Q: The target is a NIPSNAP domain-containing protein from Burkholderiales.

Target sequence: MTRRLLEIRTYRLKPGTLEAFHEAMHARAVPMLRARGMDVVSYGRGDHEEESYHLVRAYASREALEAEQSAFYGSTEWREGPRAALVDRIETYLNTLLWASGEAVDSMRALNAPD

Starting minibinder sequence: SDELEEELFRVFEVLRVNFVALMKSKKAGDEAGTRKFAAKTLSNLDKLAAVARRLGDEGRRRTILSIIERMKRRVEGGRDAFAEFYSLRMAIDV

A: Every structure here is computed, and every statement about binding is a prediction from a modeled interface, not a measurement.

Q: What does F82W do in the binder's fourth helix, where Phe82 rests against target Arg62 and Leu97?

A: Predicted affinity is much lower. Tryptophan keeps only the Arg62 contact, and the binder also loses salt bridges to target Arg62 and Glu63. The larger ring probably fits poorly and displaces its neighbors.

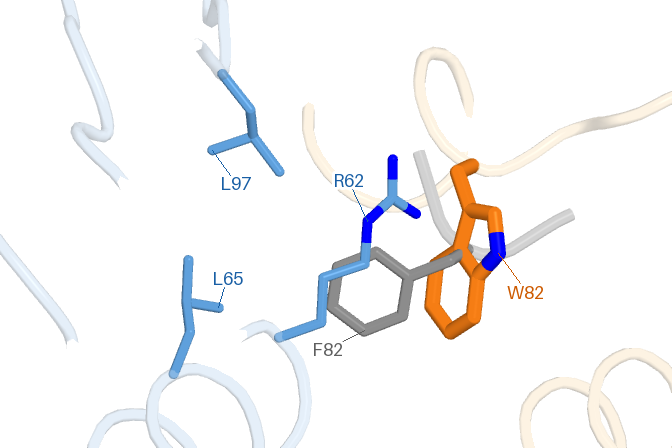
F82W beside target Arg62, Leu65 and Leu97, with the old side chain gray, the new one orange and target residues blue. The close-ups each come from a single predicted structure, whose polar contacts are dashed; the text counts only contacts that most of the models share.

Q: Binder Asp80, in a nearby loop, forms a salt bridge with target Arg62. How about D80W?

A: This candidate is expected to be a far weaker binder. Tryptophan finds no stable partner, and binder Phe82 slips off target Leu97. The charge pair may help seat the adjoining helix.

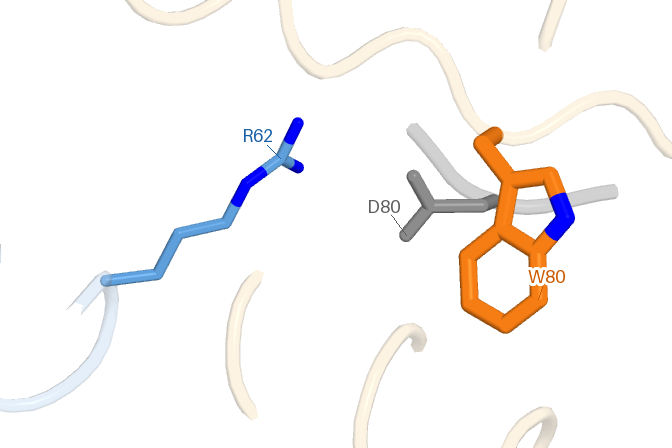
D80W with target Arg62.

Q: And I92L, in helix 4? Binder Ile92 has a backbone hydrogen bond with target Arg83.

A: Predicted affinity is lower. That bond survives, but binder Val94 loses its hold on target Arg9 and Val87, and the salt bridge to target Lys14 breaks. Leucine's different branching may shift the binder's tail.

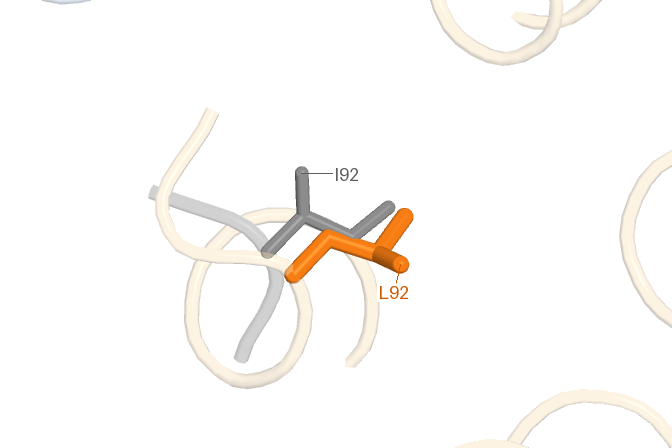
The binder mutation I92L.

Q: The binder's terminal Val94 touches target Val87 and Ile90 and makes a backbone hydrogen bond with Arg9. What happens with V94L?

A: Predicted affinity is about the same, so the parent sequence stays. Leucine keeps target Arg9 and Ile90, adds a backbone bond with Tyr73, and trades Val87 for Tyr11, Trp78 and Leu86. This hydrophobic pocket seems to accept either side chain.

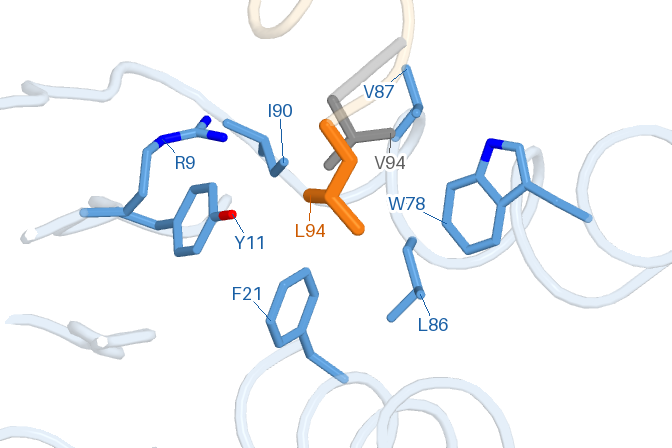
V94L among target Arg9, Tyr11, Trp78, Leu86, Val87 and Ile90.

Q: What about R16V with D93E? Binder Arg16, in helix 1, pairs with target Glu66 and touches Ser70, while binder Asp93, in helix 4, lies against target Tyr73.

A: The candidate is expected to be a stronger binder and becomes the parent sequence. Binder Val16 only grazes the target, but Glu93 keeps target Tyr73 and adds a salt bridge with Arg79 and backbone bonds with Trp78 and Arg83. Glutamate's reach may be the reason, though this candidate alone cannot separate the mutations.

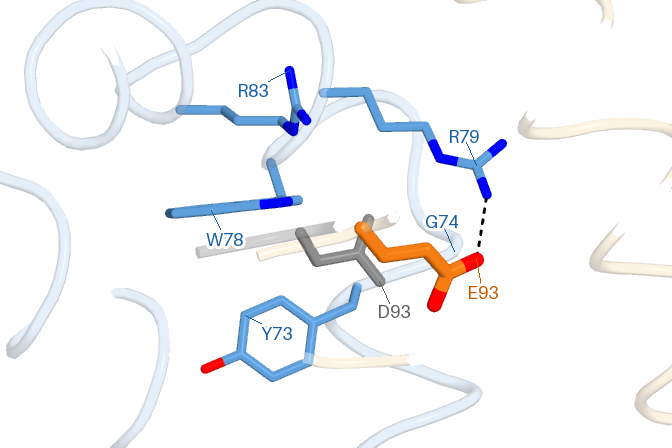
D93E with target Tyr73, Gly74, Trp78, Arg79 and Arg83.

Q: In helix 1, binder Phe9 leans on target Arg79. How does F9I compare?

A: It has lower predicted affinity than the new parent sequence. Isoleucine hardly reaches target Arg79 and Arg83, and binder Glu93 loses its bond with target Trp78. A flat ring probably covers the arginine better.

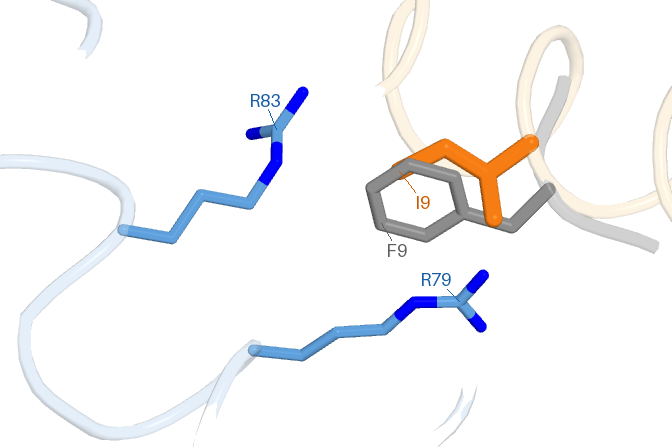
F9I near target Arg79 and Arg83.

Q: Suppose F82N and R89T come together in helix 4. Binder Phe82 touches target Arg62, and binder Arg89 pairs with target Glu66 while contacting Gln69 and Ser70.

A: A much weaker binder is expected. No reliable bound arrangement emerges, so the new contacts are unknown. Losing both a ring and a charge could explain it, but neither mutation can be singled out.

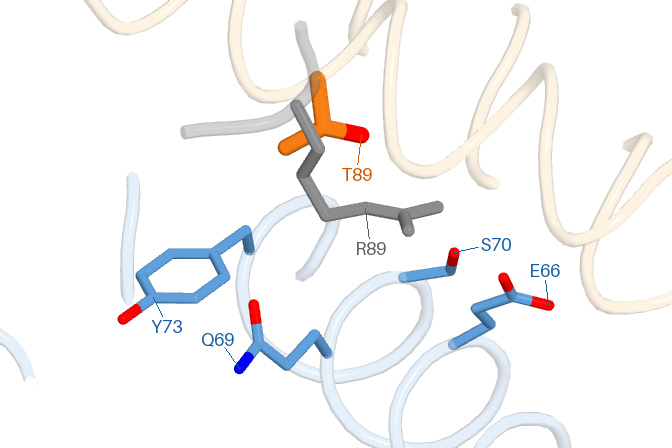
R89T with target Glu66, Gln69, Ser70 and Tyr73.

Q: At the binder's tip, Val94 now rests on target Tyr73. What does V94P give?

A: Far lower predicted affinity. Proline sits against target Val87, Ile90 and Tyr93 instead. Among other rearrangements, binder Ile92 loses its backbone bond with target Arg83. Proline's rigid ring and missing amide hydrogen may distort the end of the helix.

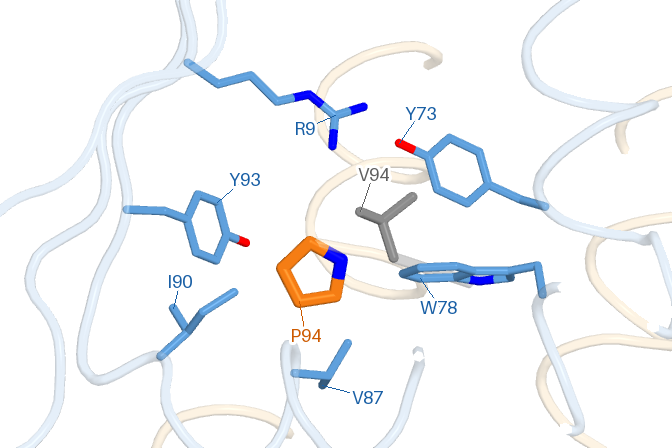
V94P among target Arg9, Tyr73, Trp78, Val87, Ile90 and Tyr93.

Q: And E93D by itself? Binder Glu93 engages target Tyr73, Trp78, Arg79 and Arg83.

A: That reversal is expected to make a much weaker binder. Aspartate retains Tyr73 and Arg83 but gives up the Arg79 salt bridge and the Trp78 bond. Since the charge is identical, glutamate's extra methylene appears to matter, which supports D93E as the useful half of the earlier pair.

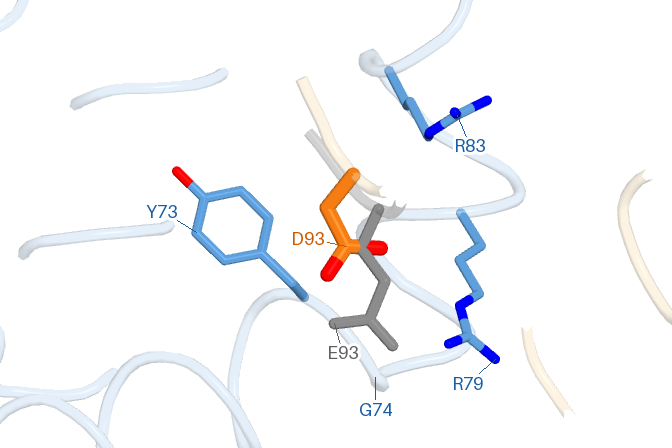
E93D beside target Tyr73, Gly74, Arg79 and Arg83.

Q: Binder Val16 only brushes target Glu66 and Ser70. What comes of V16F?

A: Predicted affinity is much lower, and the binder cannot be placed with confidence. A rigid, nonpolar ring may suit this polar patch badly, though there are no contacts to confirm it.

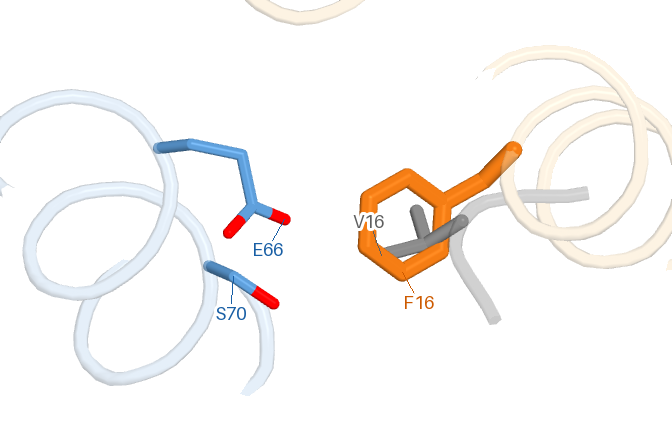
V16F with target Glu66 and Ser70.

Q: In helix 4, binder Tyr86 hydrogen-bonds to target Glu7 and touches Gln69, Asn95 and Leu97. How does Y86V fare?

A: Predicted affinity is higher, and the mutation joins the parent sequence. Valine nestles against target Leu65 and Leu97. Binder Phe82 also reaches Leu65, while binder Asp57 and Thr63 regain target Lys14 and Tyr93, respectively. A compact hydrophobic residue probably lets the helix settle onto the leucines, outweighing the lost hydrogen bond.

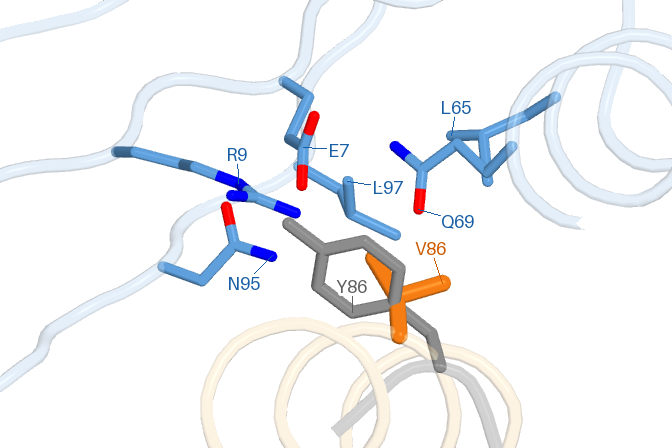
Y86V among target Glu7, Leu65, Gln69, Asn95 and Leu97.

Q: Binder Glu5 and Lys27, both in helix 1, form salt bridges with target Arg83 and Glu63, respectively. What about E5D with K27L?

A: This is expected to be a weaker binder. Its Asp5 still pairs with Arg83, whereas Leu27 makes no lasting contact. The missing Glu63 bridge is a plausible cause, although the shorter acid could contribute.

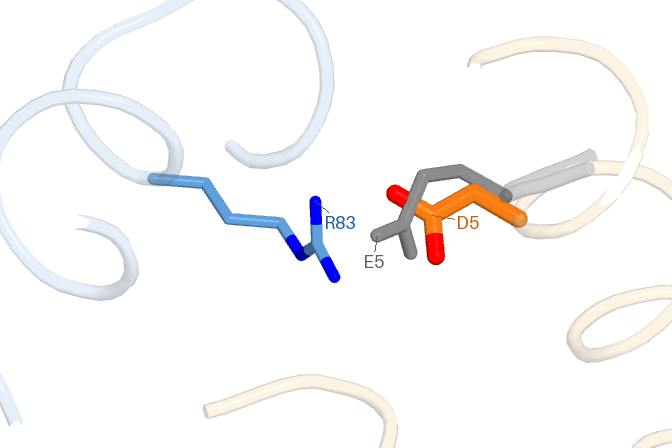
E5D with target Arg83.

Q: Binder Met90, in helix 4, lies across target Arg9, Tyr93, Leu94 and Asn95. What is the effect of M90G?

A: Predicted affinity is essentially unchanged, and the parent sequence keeps methionine. Glycine merely skims Arg9 and Tyr93, but binder Ser87 gains a backbone bond with target Tyr93, and binder Val94 reaches target Leu86. These adjustments may offset the lost packing.

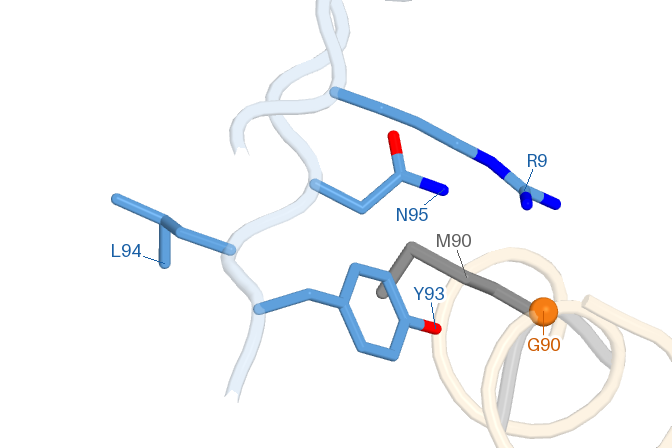
M90G beside target Arg9, Tyr93, Leu94 and Asn95.

Q: Binder Phe82 now contacts target Arg62, Leu65 and Leu97. And with F82A?

A: The candidate is expected to be a far weaker binder, with no dependable placement on the target. A methyl group presumably leaves too much of this patch uncovered, suggesting that the ring is an anchor.

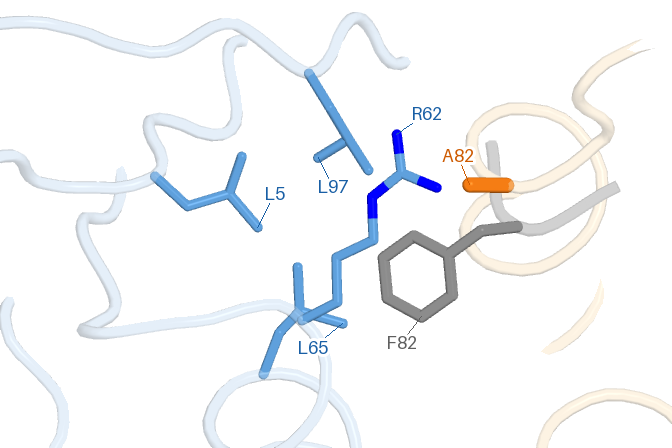
F82A with target Leu5, Arg62, Leu65 and Leu97.

Q: What does V16R do in this parent sequence, where binder Val16 has only glancing contact with target Glu66?

A: It gives higher predicted affinity and is carried forward. The restored arginine forms a salt bridge with Glu66 and lies against target Ser70, although binder Glu13 loses its bridge to target Arg79. A long, positive side chain seems well matched to this acidic spot, so the earlier pair probably gains despite R16V.

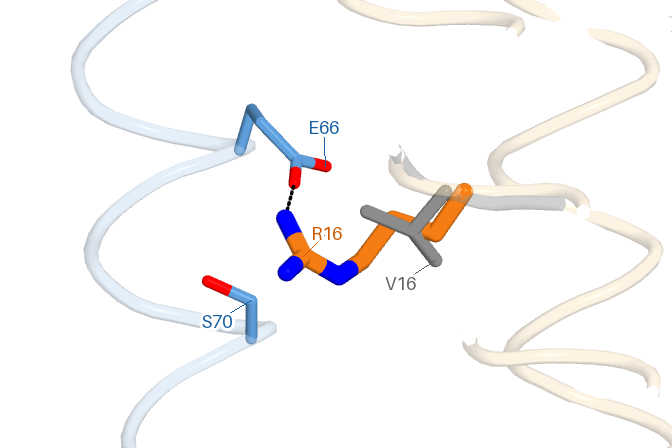
V16R near target Glu66 and Ser70.

Q: Binder Arg16 and Arg89 both engage target Glu66 and Ser70, and Arg89 also hydrogen-bonds to target Gln69 and touches Tyr73. How about R16Y with R89K?

A: Together they make predicted affinity much lower. Tyrosine hydrogen-bonds to Glu66 and still touches Ser70, while lysine keeps only packing against Gln69. Losing both salt bridges to Glu66 is the likely cost, but each mutation's share is unclear.

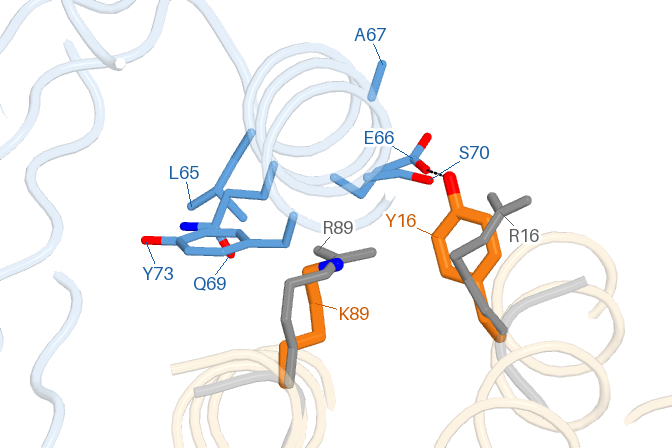
R89K and R16Y with target Glu66, Gln69, Ser70 and Tyr73.

Q: What if F82L replaces the binder ring that sits on target Arg62, Leu65 and Leu97?

A: A weaker binder is expected. Leucine holds Arg62 and Leu97 but misses Leu65, and binder Val86 loses both target leucines. Hydrophobicity alone seems insufficient here without phenylalanine's size and shape.

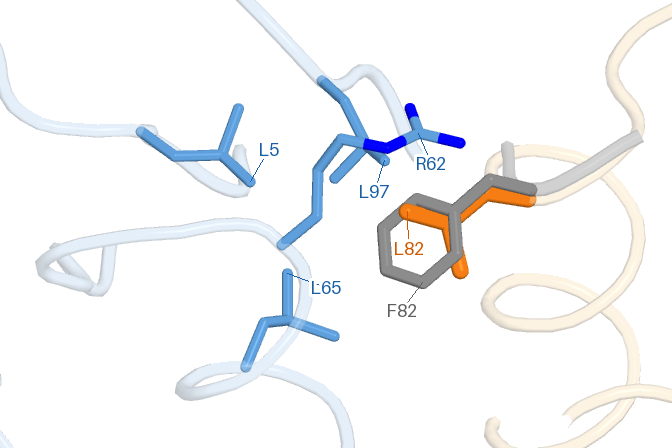
F82L among target Leu5, Arg62, Leu65 and Leu97.

Q: And F9D with E93W? Binder Phe9 covers target Arg79 and Arg83, while binder Glu93 touches target Tyr73 and has backbone bonds with Trp78 and Arg83.

A: Predicted affinity is far lower. Aspartate forms a salt bridge with Arg79, and tryptophan keeps glutamate's contacts while adding target Gly74. However, binder Arg89 loses target Ser70 and Tyr73, and binder Val94 loses target Arg83. The bulky indole may crowd its neighbors, or the missing phenyl ring may be responsible.

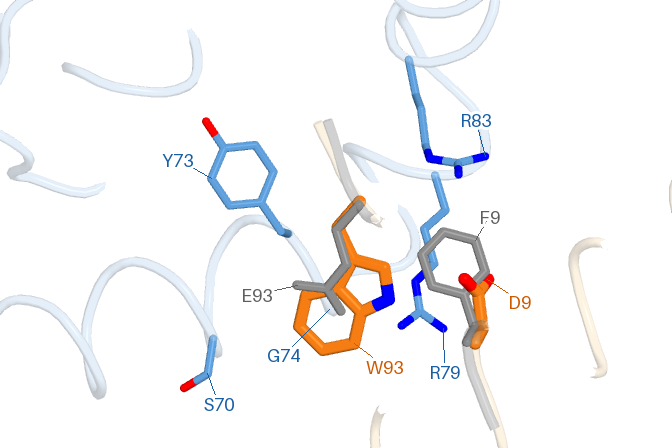
E93W and F9D with target Ser70, Tyr73, Gly74, Arg79 and Arg83.

Q: Which candidate ranks highest overall?

A: The one carrying Y86V and D93E, with position 16 back to arginine. It is expected to be a much stronger binder than the starting sequence, and its interface is modeled with confidence.

Final sequence: SDELEEELFRVFEVLRVNFVALMKSKKAGDEAGTRKFAAKTLSNLDKLAAVARRLGDEGRRRTILSIIERMKRRVEGGRDAFAEFVSLRMAIEV

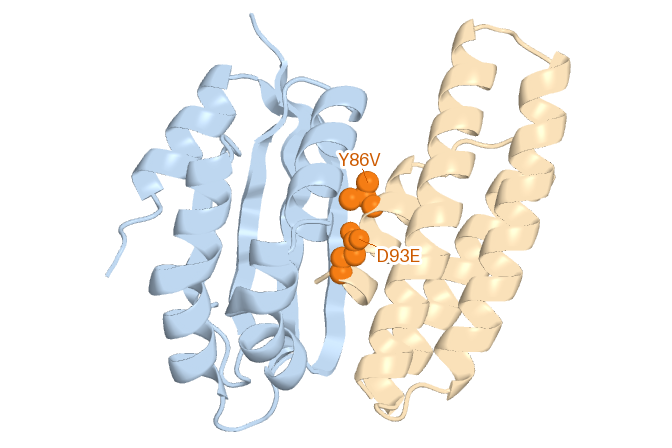
The whole final complex, with the target pale blue, the binder pale orange and the side chains changed by Y86V and D93E as orange spheres.

Q: What does this target want from a binder?

A: The predictions favor a closely fitted hydrophobic pair on helix 4, with phenylalanine at 82 and a compact valine at 86 against target Leu65 and Leu97. They also favor arginines at binder positions 16 and 89 around target Glu66, glutamate at 93 beside target Tyr73, and phenylalanine at 9 over target Arg79 and Arg83.

At the edge, binder Asp80 and probably Lys27 are worth keeping for their salt bridges with target Arg62 and Glu63. Isoleucine is preferred to leucine at binder position 92, while 90 tolerates glycine and 94 accepts valine or leucine.

In the binder, the predictions argue against a larger or smaller residue at 82, phenylalanine at 16, aspartate at 93, proline at 94, and giving up the salt bridges to target Glu66.